# Shaping a minibinder against an actinomycete carrier protein

The target is a carrier domain-containing protein from Actinomycetes, possibly just one domain of it.

Target sequence: MANSLSRDRLRSDIAGILGEDPTTISDDENLIDRGLDSIRLLMLTTRWQNDGFDIGFLDLADEPTIAAWAELTR

The binder is an 87-residue helical miniprotein.

Starting sequence: SLKEDLSERLAAALIDFSQAIKDNDKELLKDIIKAAKKVKKRAKDPEMIELAQKLIDYMENFDPKEKKKADKELNELAKELLSYYEN

The two are predicted to dock like this:
Amino acid sequence: MANSLSRDRLRSDIAGILGEDPTTISDDENLIDRGLDSIRLLMLTTRWQNDGFDIGFLDLADEPTIAAWAELTR
Amino acid sequence: SLKEDLSERLAAALIDFSQAIKDNDKELLKDIIKAAKKVKKRAKDPEMIELAQKLIDYMENFDPKEKKKADKELNELAKELLSYYEN
Repeated sequence: MANSLSRDRLRSDIAGILGEDPTTISDDENLIDRGLDSIRLLMLTTRWQNDGFDIGFLDLADEPTIAAWAELTR
Repeated sequence: SLKEDLSERLAAALIDFSQAIKDNDKELLKDIIKAAKKVKKRAKDPEMIELAQKLIDYMENFDPKEKKKADKELNELAKELLSYYEN
């Protein structure tokens, strides 16, 4: 996986793990406040690392928004 | 299960620690260390005990001037915890 982690992929994966409609998640809202707990954050990190994206847990936890996360793999 | 409960508590401590570093919140850091020590005290599985101790040692010895080294160590601890949780 040489490609960056797109906002579409982020939104889809996050919505899936939260059990929510992807269209309800704002790009700039705090995902931890939205209900993305610690184990789910670790699960997403592992999934994305297994798919070849260079993303660390601390990078995601520092600014937990779709907008910020999309910048990490650009 | 005890494994699931303690894993969630330790994962929460990792996130809270990341936030405490970001906010430079020393009181939050003290509370996170106490929470991790409670996980260690309740744990019966040697792997969970070791994971909790690694996090405690890391947080007690954290040097804000070495944030990149800290980020790498936390990423490795997070991977270890998730591997334990999922297996």

The site spans two largely helical stretches of the target, Asp37 to Asn50 and Phe57 to Asp62, faced by binder helices 1 and 4. All structures and shifts in binding are computed, and none has been checked by measurement. Each trial changes the current lead, the best design so far, and is compared with it.

## Helix 4 and its partner, helix 1

Q: Binder Tyr85 rests against target Ile39 and Met43. What does Y85M do?

A: It is predicted to be harmful. The model cannot place this variant confidently, but flexible methionine may be a poor substitute for tyrosine's hydroxyl-bearing ring.

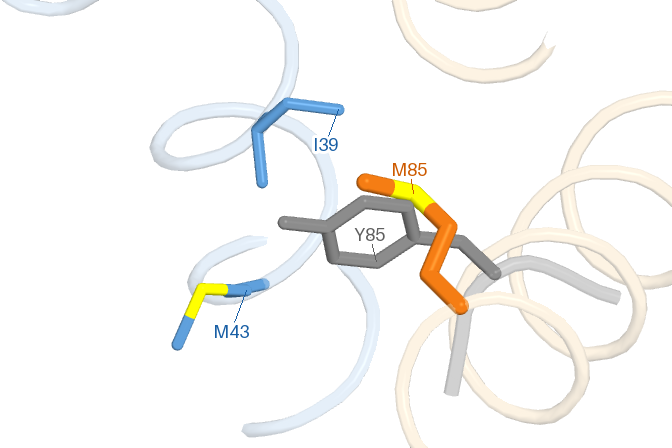
Y85M, with the old side chain in gray, the new one in orange, and target Ile39 and Met43 in blue. These views use one predicted model apiece and draw its polar contacts as dashes; a bond that most other predictions lack is treated as absent in the text.

Q: Binder Leu81, in helix 4, only grazes target Leu42. How does L81G fare?

A: It ranks far lower, with no reliable bound arrangement. Glycine removes the side chain and favors a flexible backbone, so it may destabilize this interface helix.

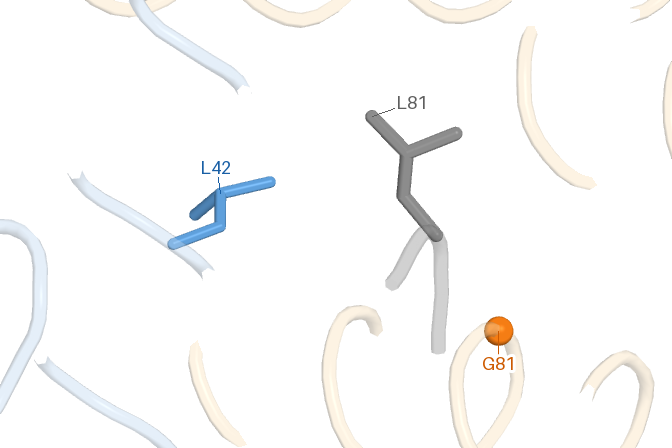
L81G laid onto the earlier design's pose, beside target Leu42.

Q: Binder Ser18, in helix 1, lightly brushes target Leu58 and Ala61. What follows from S18L?

A: It is predicted to be harmless but no better, and is not kept. Leucine meets target Phe57 and Leu58, while binder Ile15 loses Phe57 and other contacts shift. The gains and losses may cancel.

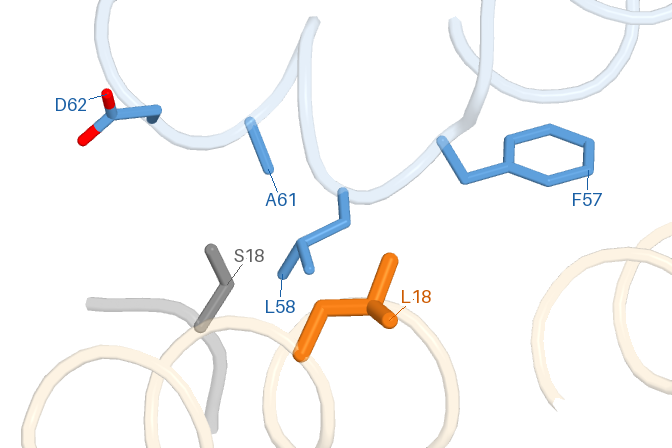
S18L with target Phe57, Leu58, Ala61 and Asp62.

Q: Binder Leu74, in helix 4, lies against target Leu58. What is expected of L74S?

A: The variant is predicted to bind much more tightly and becomes the current lead. Serine contacts target Phe57 instead. A smaller side chain may let the helix settle more comfortably beside that ring.

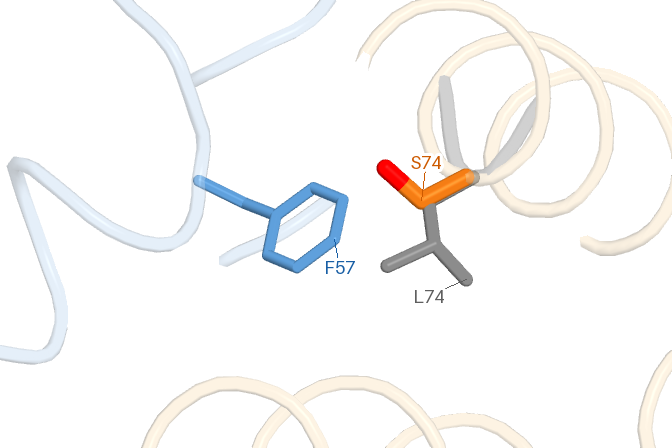
L74S beside target Phe57, with the old binder laid onto the new pose.

Q: Binder Tyr85 still covers target Ile39 and Met43. How does Y85F, which removes its hydroxyl, compare?

A: It is expected to hurt badly. Phenylalanine keeps Ile39 but loses Met43. The hydroxyl may help position the ring, although no hydrogen bond from it to the target is seen.

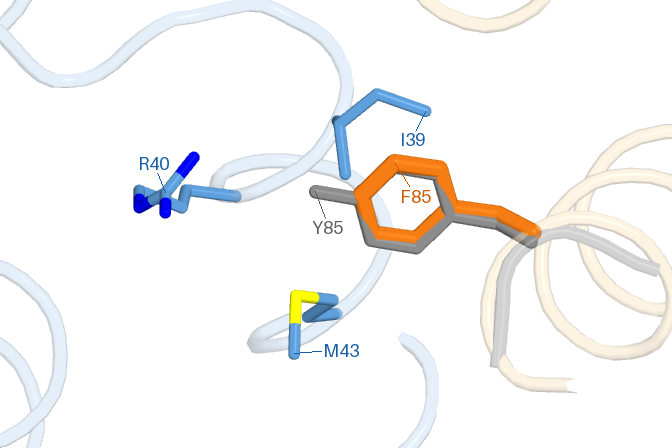
Y85F with target Ile39, Arg40 and Met43.

Q: Binder Leu82, in helix 4, sits among target Ile39, Leu42, Met43 and Thr46. What happens with L82F?

A: The design ranks far lower. Phenylalanine retains all but Ile39, and binder Glu8 loses its hydrogen bonds to target Ser38. The bulky ring may push the binder out of position, despite some new contacts elsewhere.

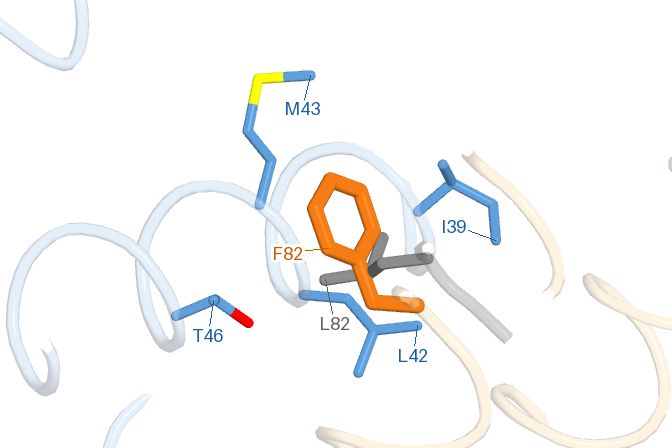
L82F among target Ile39, Leu42, Met43 and Thr46.

Q: Y85E puts a charge where the binder's tyrosine meets target Ile39 and Met43. What is the effect?

A: The variant is much less likely to bind, by the model, and has no dependable placement. A carboxylate probably suits these nonpolar neighbors poorly.

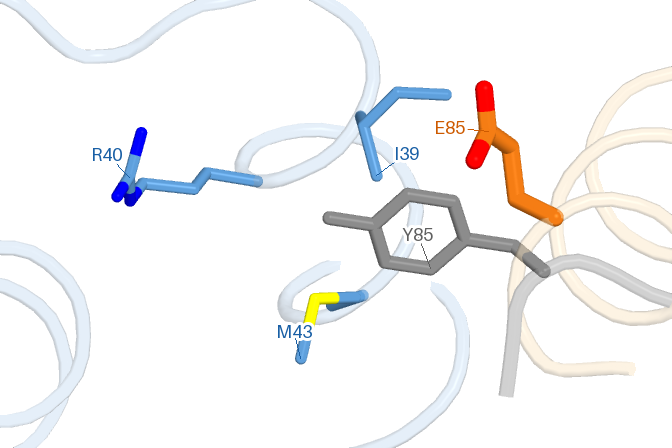
Y85E with target Ile39, Arg40 and Met43.

Q: In the current lead, binder Ser18 contacts target Leu58. How does S18F rank?

A: It ranks lower. Phenylalanine reaches target Phe57 and Leu58, as leucine did in the starting design, but a rigid ring may be harder to accommodate.

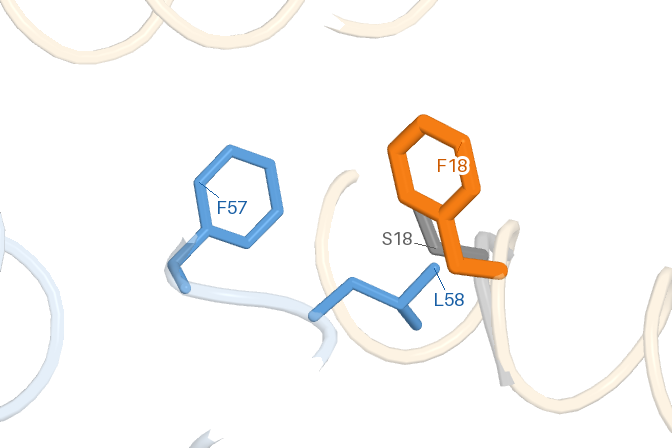
S18F beside target Phe57 and Leu58.

## Behind the interface: helices 2 and 3

Q: Binder Asp31, in helix 2, has no lasting contact with the target. What does D31E do?

A: It is predicted to be helpful and joins L74S in the current lead. Glutamate makes no steady target contact either, and binder Leu82 loses target Thr46, so the contacts do not explain the gain. Glutamate's greater preference for helices may contribute.

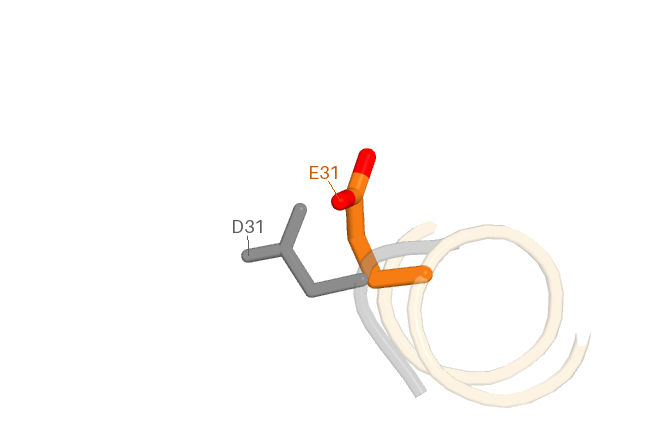
D31E, with no target residue close enough to be drawn.

Q: Binder Met59, in helix 3, also lacks a consistent target partner. What about M59A?

A: It is expected to hurt. Alanine gains no partner, while binder Leu14 and Ser74 lose target Phe57 and other contacts form. Shortening methionine may disturb the packing that holds the binding helices in place.

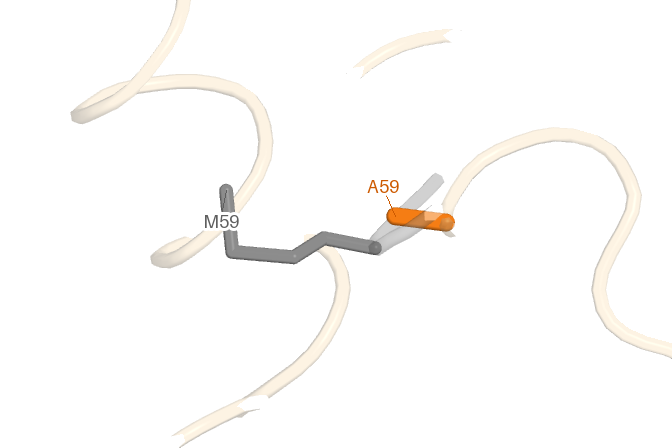
M59A, with no target residue near enough to show.

## The binding face along helices 1 and 4

Q: Binder Leu14, in helix 1, leans on target Phe57. How does L14F fare?

A: It is predicted to bind far more weakly. The new ring still meets Phe57, but binder Glu8 loses its hydrogen bond to the backbone of target Ser38, and binder Asp71 approaches the like-charged target Asp59. The extra bulk may shift the whole binder.

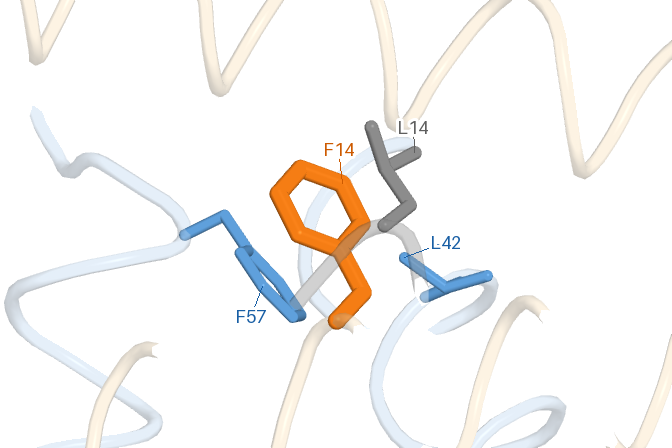
L14F with target Leu42 and Phe57.

Q: Binder Glu86, near the end of helix 4, touches target Met43. What comes of E86V?

A: It is predicted to be very harmful, and no trustworthy complex emerges. Valine may lack the reach to meet Met43, or its branched shape may weaken the helix end.

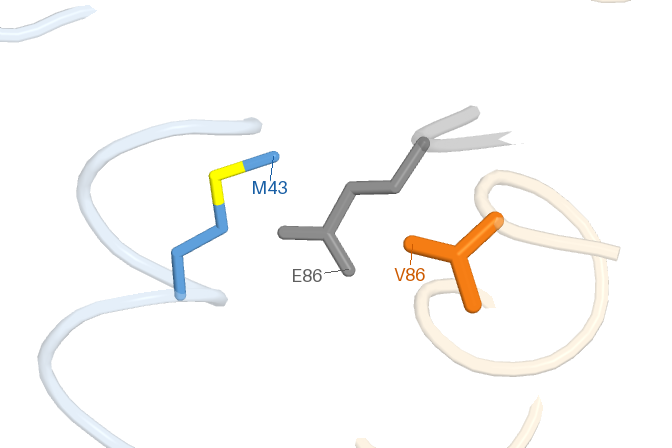
E86V beside target Met43.

Q: Binder Glu8, in helix 1, lies against the like-charged target Asp37 and hydrogen-bonds to target Ser38 and the backbone of Ser38 and Ile39. What does E8T do?

A: The variant ranks far lower, and its position on the target is uncertain. Threonine removes the charge repulsion but is probably too short to keep the hydrogen bonds. A carboxylate also suits the exposed backbone amides typical of a helix's start.

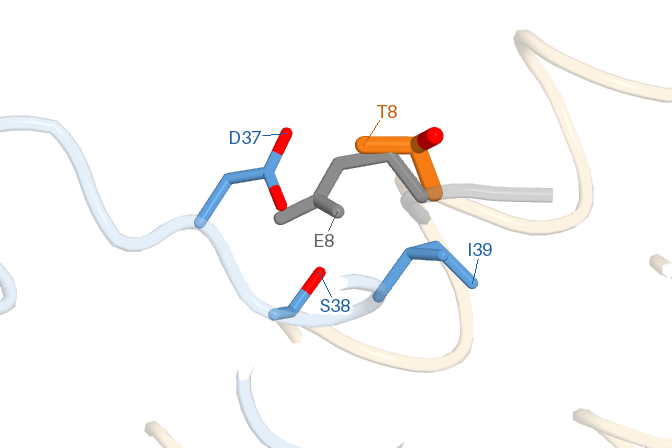
E8T with target Asp37, Ser38 and Ile39.

Q: E8D shortens the same binder glutamate beside target Asp37, Ser38 and Ile39, keeping its charge. How does it compare?

A: It is expected to hurt greatly. Aspartate keeps the backbone hydrogen bonds but loses the one to the Ser38 side chain, while staying near Asp37. Charge alone appears insufficient without glutamate's reach.

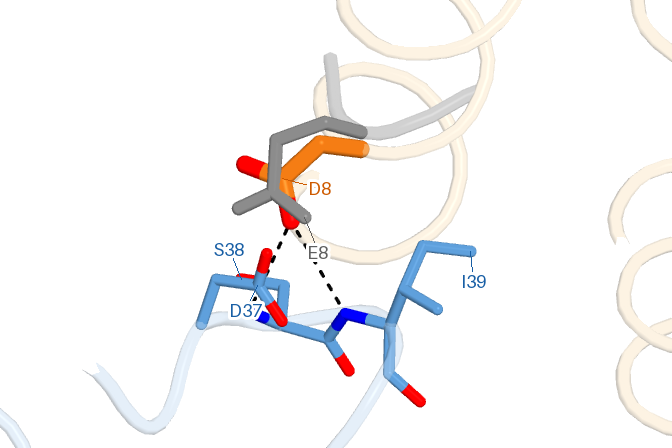
E8D with target Asp37, Ser38 and Ile39.

Q: Binder Leu82 now touches target Ile39, Leu42 and Met43. What happens with L82V?

A: The design ranks higher, and the change is carried forward with L74S+D31E. Valine keeps Leu42 and Met43, while binder Ala11 gains target Leu42 and binder Ala78 gains target Phe57. Less bulk may let both helices sit closer, which also fits the result with phenylalanine.

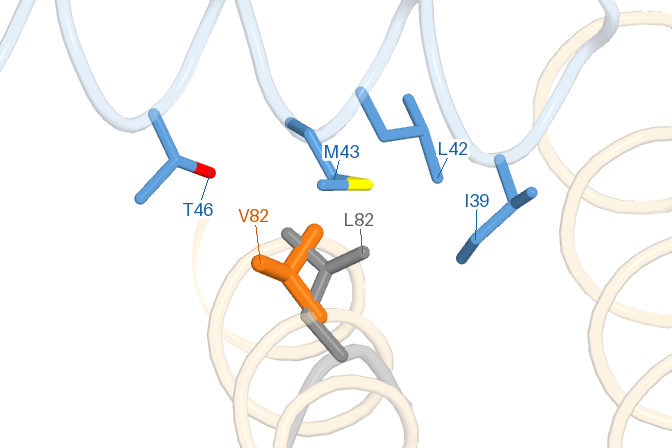
L82V among target Ile39, Leu42, Met43 and Thr46.

Q: Binder Ser74 sits against target Phe57. What is expected of S74R?

A: It is predicted to bind more weakly. Arginine still touches Phe57, but binder Ala78 no longer does. As with the original leucine, a larger side chain may get in the way.

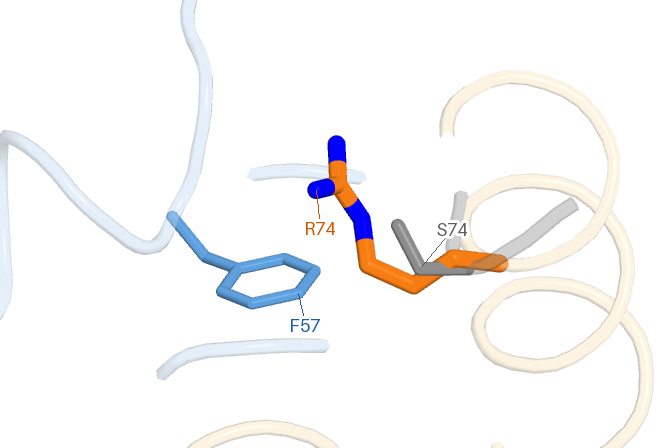
S74R beside target Phe57.

Q: Binder Ala12, in helix 1, makes only glancing contact with target Ser38. How does A12H rank?

A: It ranks about level with the current lead and is not kept. Histidine hydrogen-bonds to Ser38, but that bond may merely replace one with water.

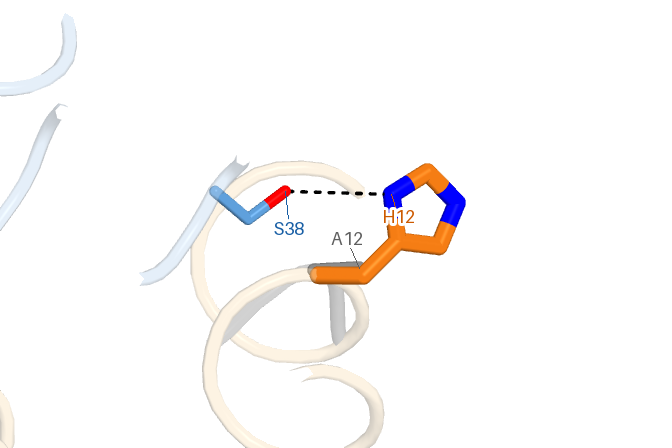
A12H beside target Ser38.

Q: Binder Ala11, in helix 1, nestles against target Ser38, Ile39 and Leu42. What does A11H do?

A: It makes the design much less likely to bind, by the model, which finds no convincing way to seat it. The space around alanine's methyl group is probably too tight for a ring.

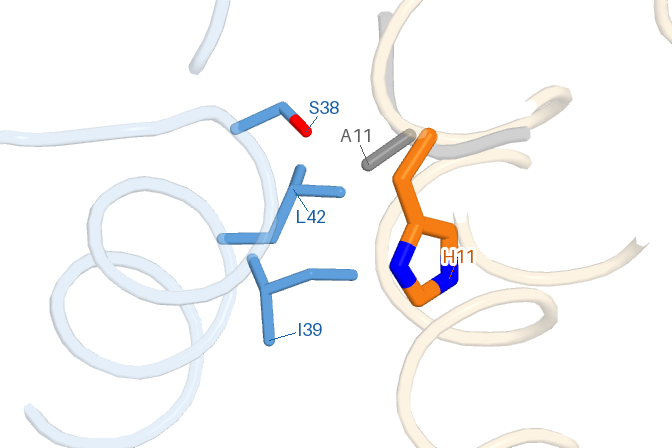
A11H with target Ser38, Ile39 and Leu42.

## The whole interface

The best design carries D31E+L74S+L82V. It ranks far higher than the start, and its interface is predicted with confidence.

Final sequence: SLKEDLSERLAAALIDFSQAIKDNDKELLKEIIKAAKKVKKRAKDPEMIELAQKLIDYMENFDPKEKKKADKESNELAKELVSYYEN

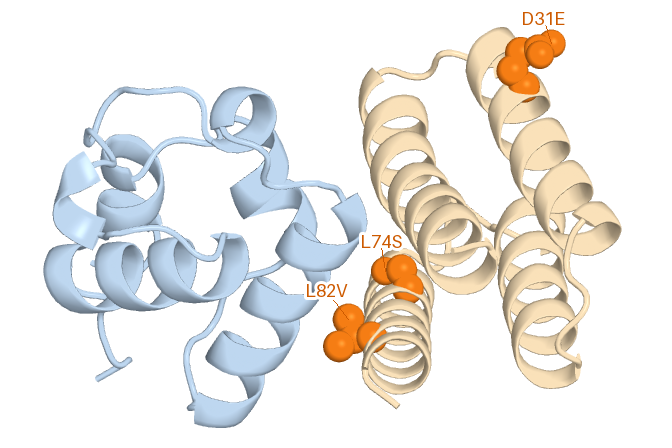
The final complex, with the target in pale blue, the binder in pale orange, and side chains that differ from the start as orange spheres.

At target Ser38 and Ile39, the predictions favor a long hydrogen-bonding acid, binder Glu8, beside the small Ala11. Over target Ile39, Leu42 and Met43, they favor binder Leu81, a compact Val82, Tyr85 with its hydroxyl, and Glu86.

Around target Phe57, the preferred binder residues are the aliphatic Leu14 and a small Ser74, with Ile15 and Ala78 completing the modelled packing. Binder Lys22 forms a salt bridge with target Asp62, and binder Asn75 hydrogen-bonds to target Gln49, though no trial tests positions 15, 22, 75 or 78. Away from the target, binder Glu31 and Met59 are favored.

The predictions argue against added bulk at binder positions 11, 14, 74 and 82, phenylalanine at 18, a shorter side chain at 8, glycine at 81, valine at 86, and replacing Tyr85. Overall, they favor a close fit of modest side chains around the target's nonpolar residues, with glutamate's hydrogen bonds intact.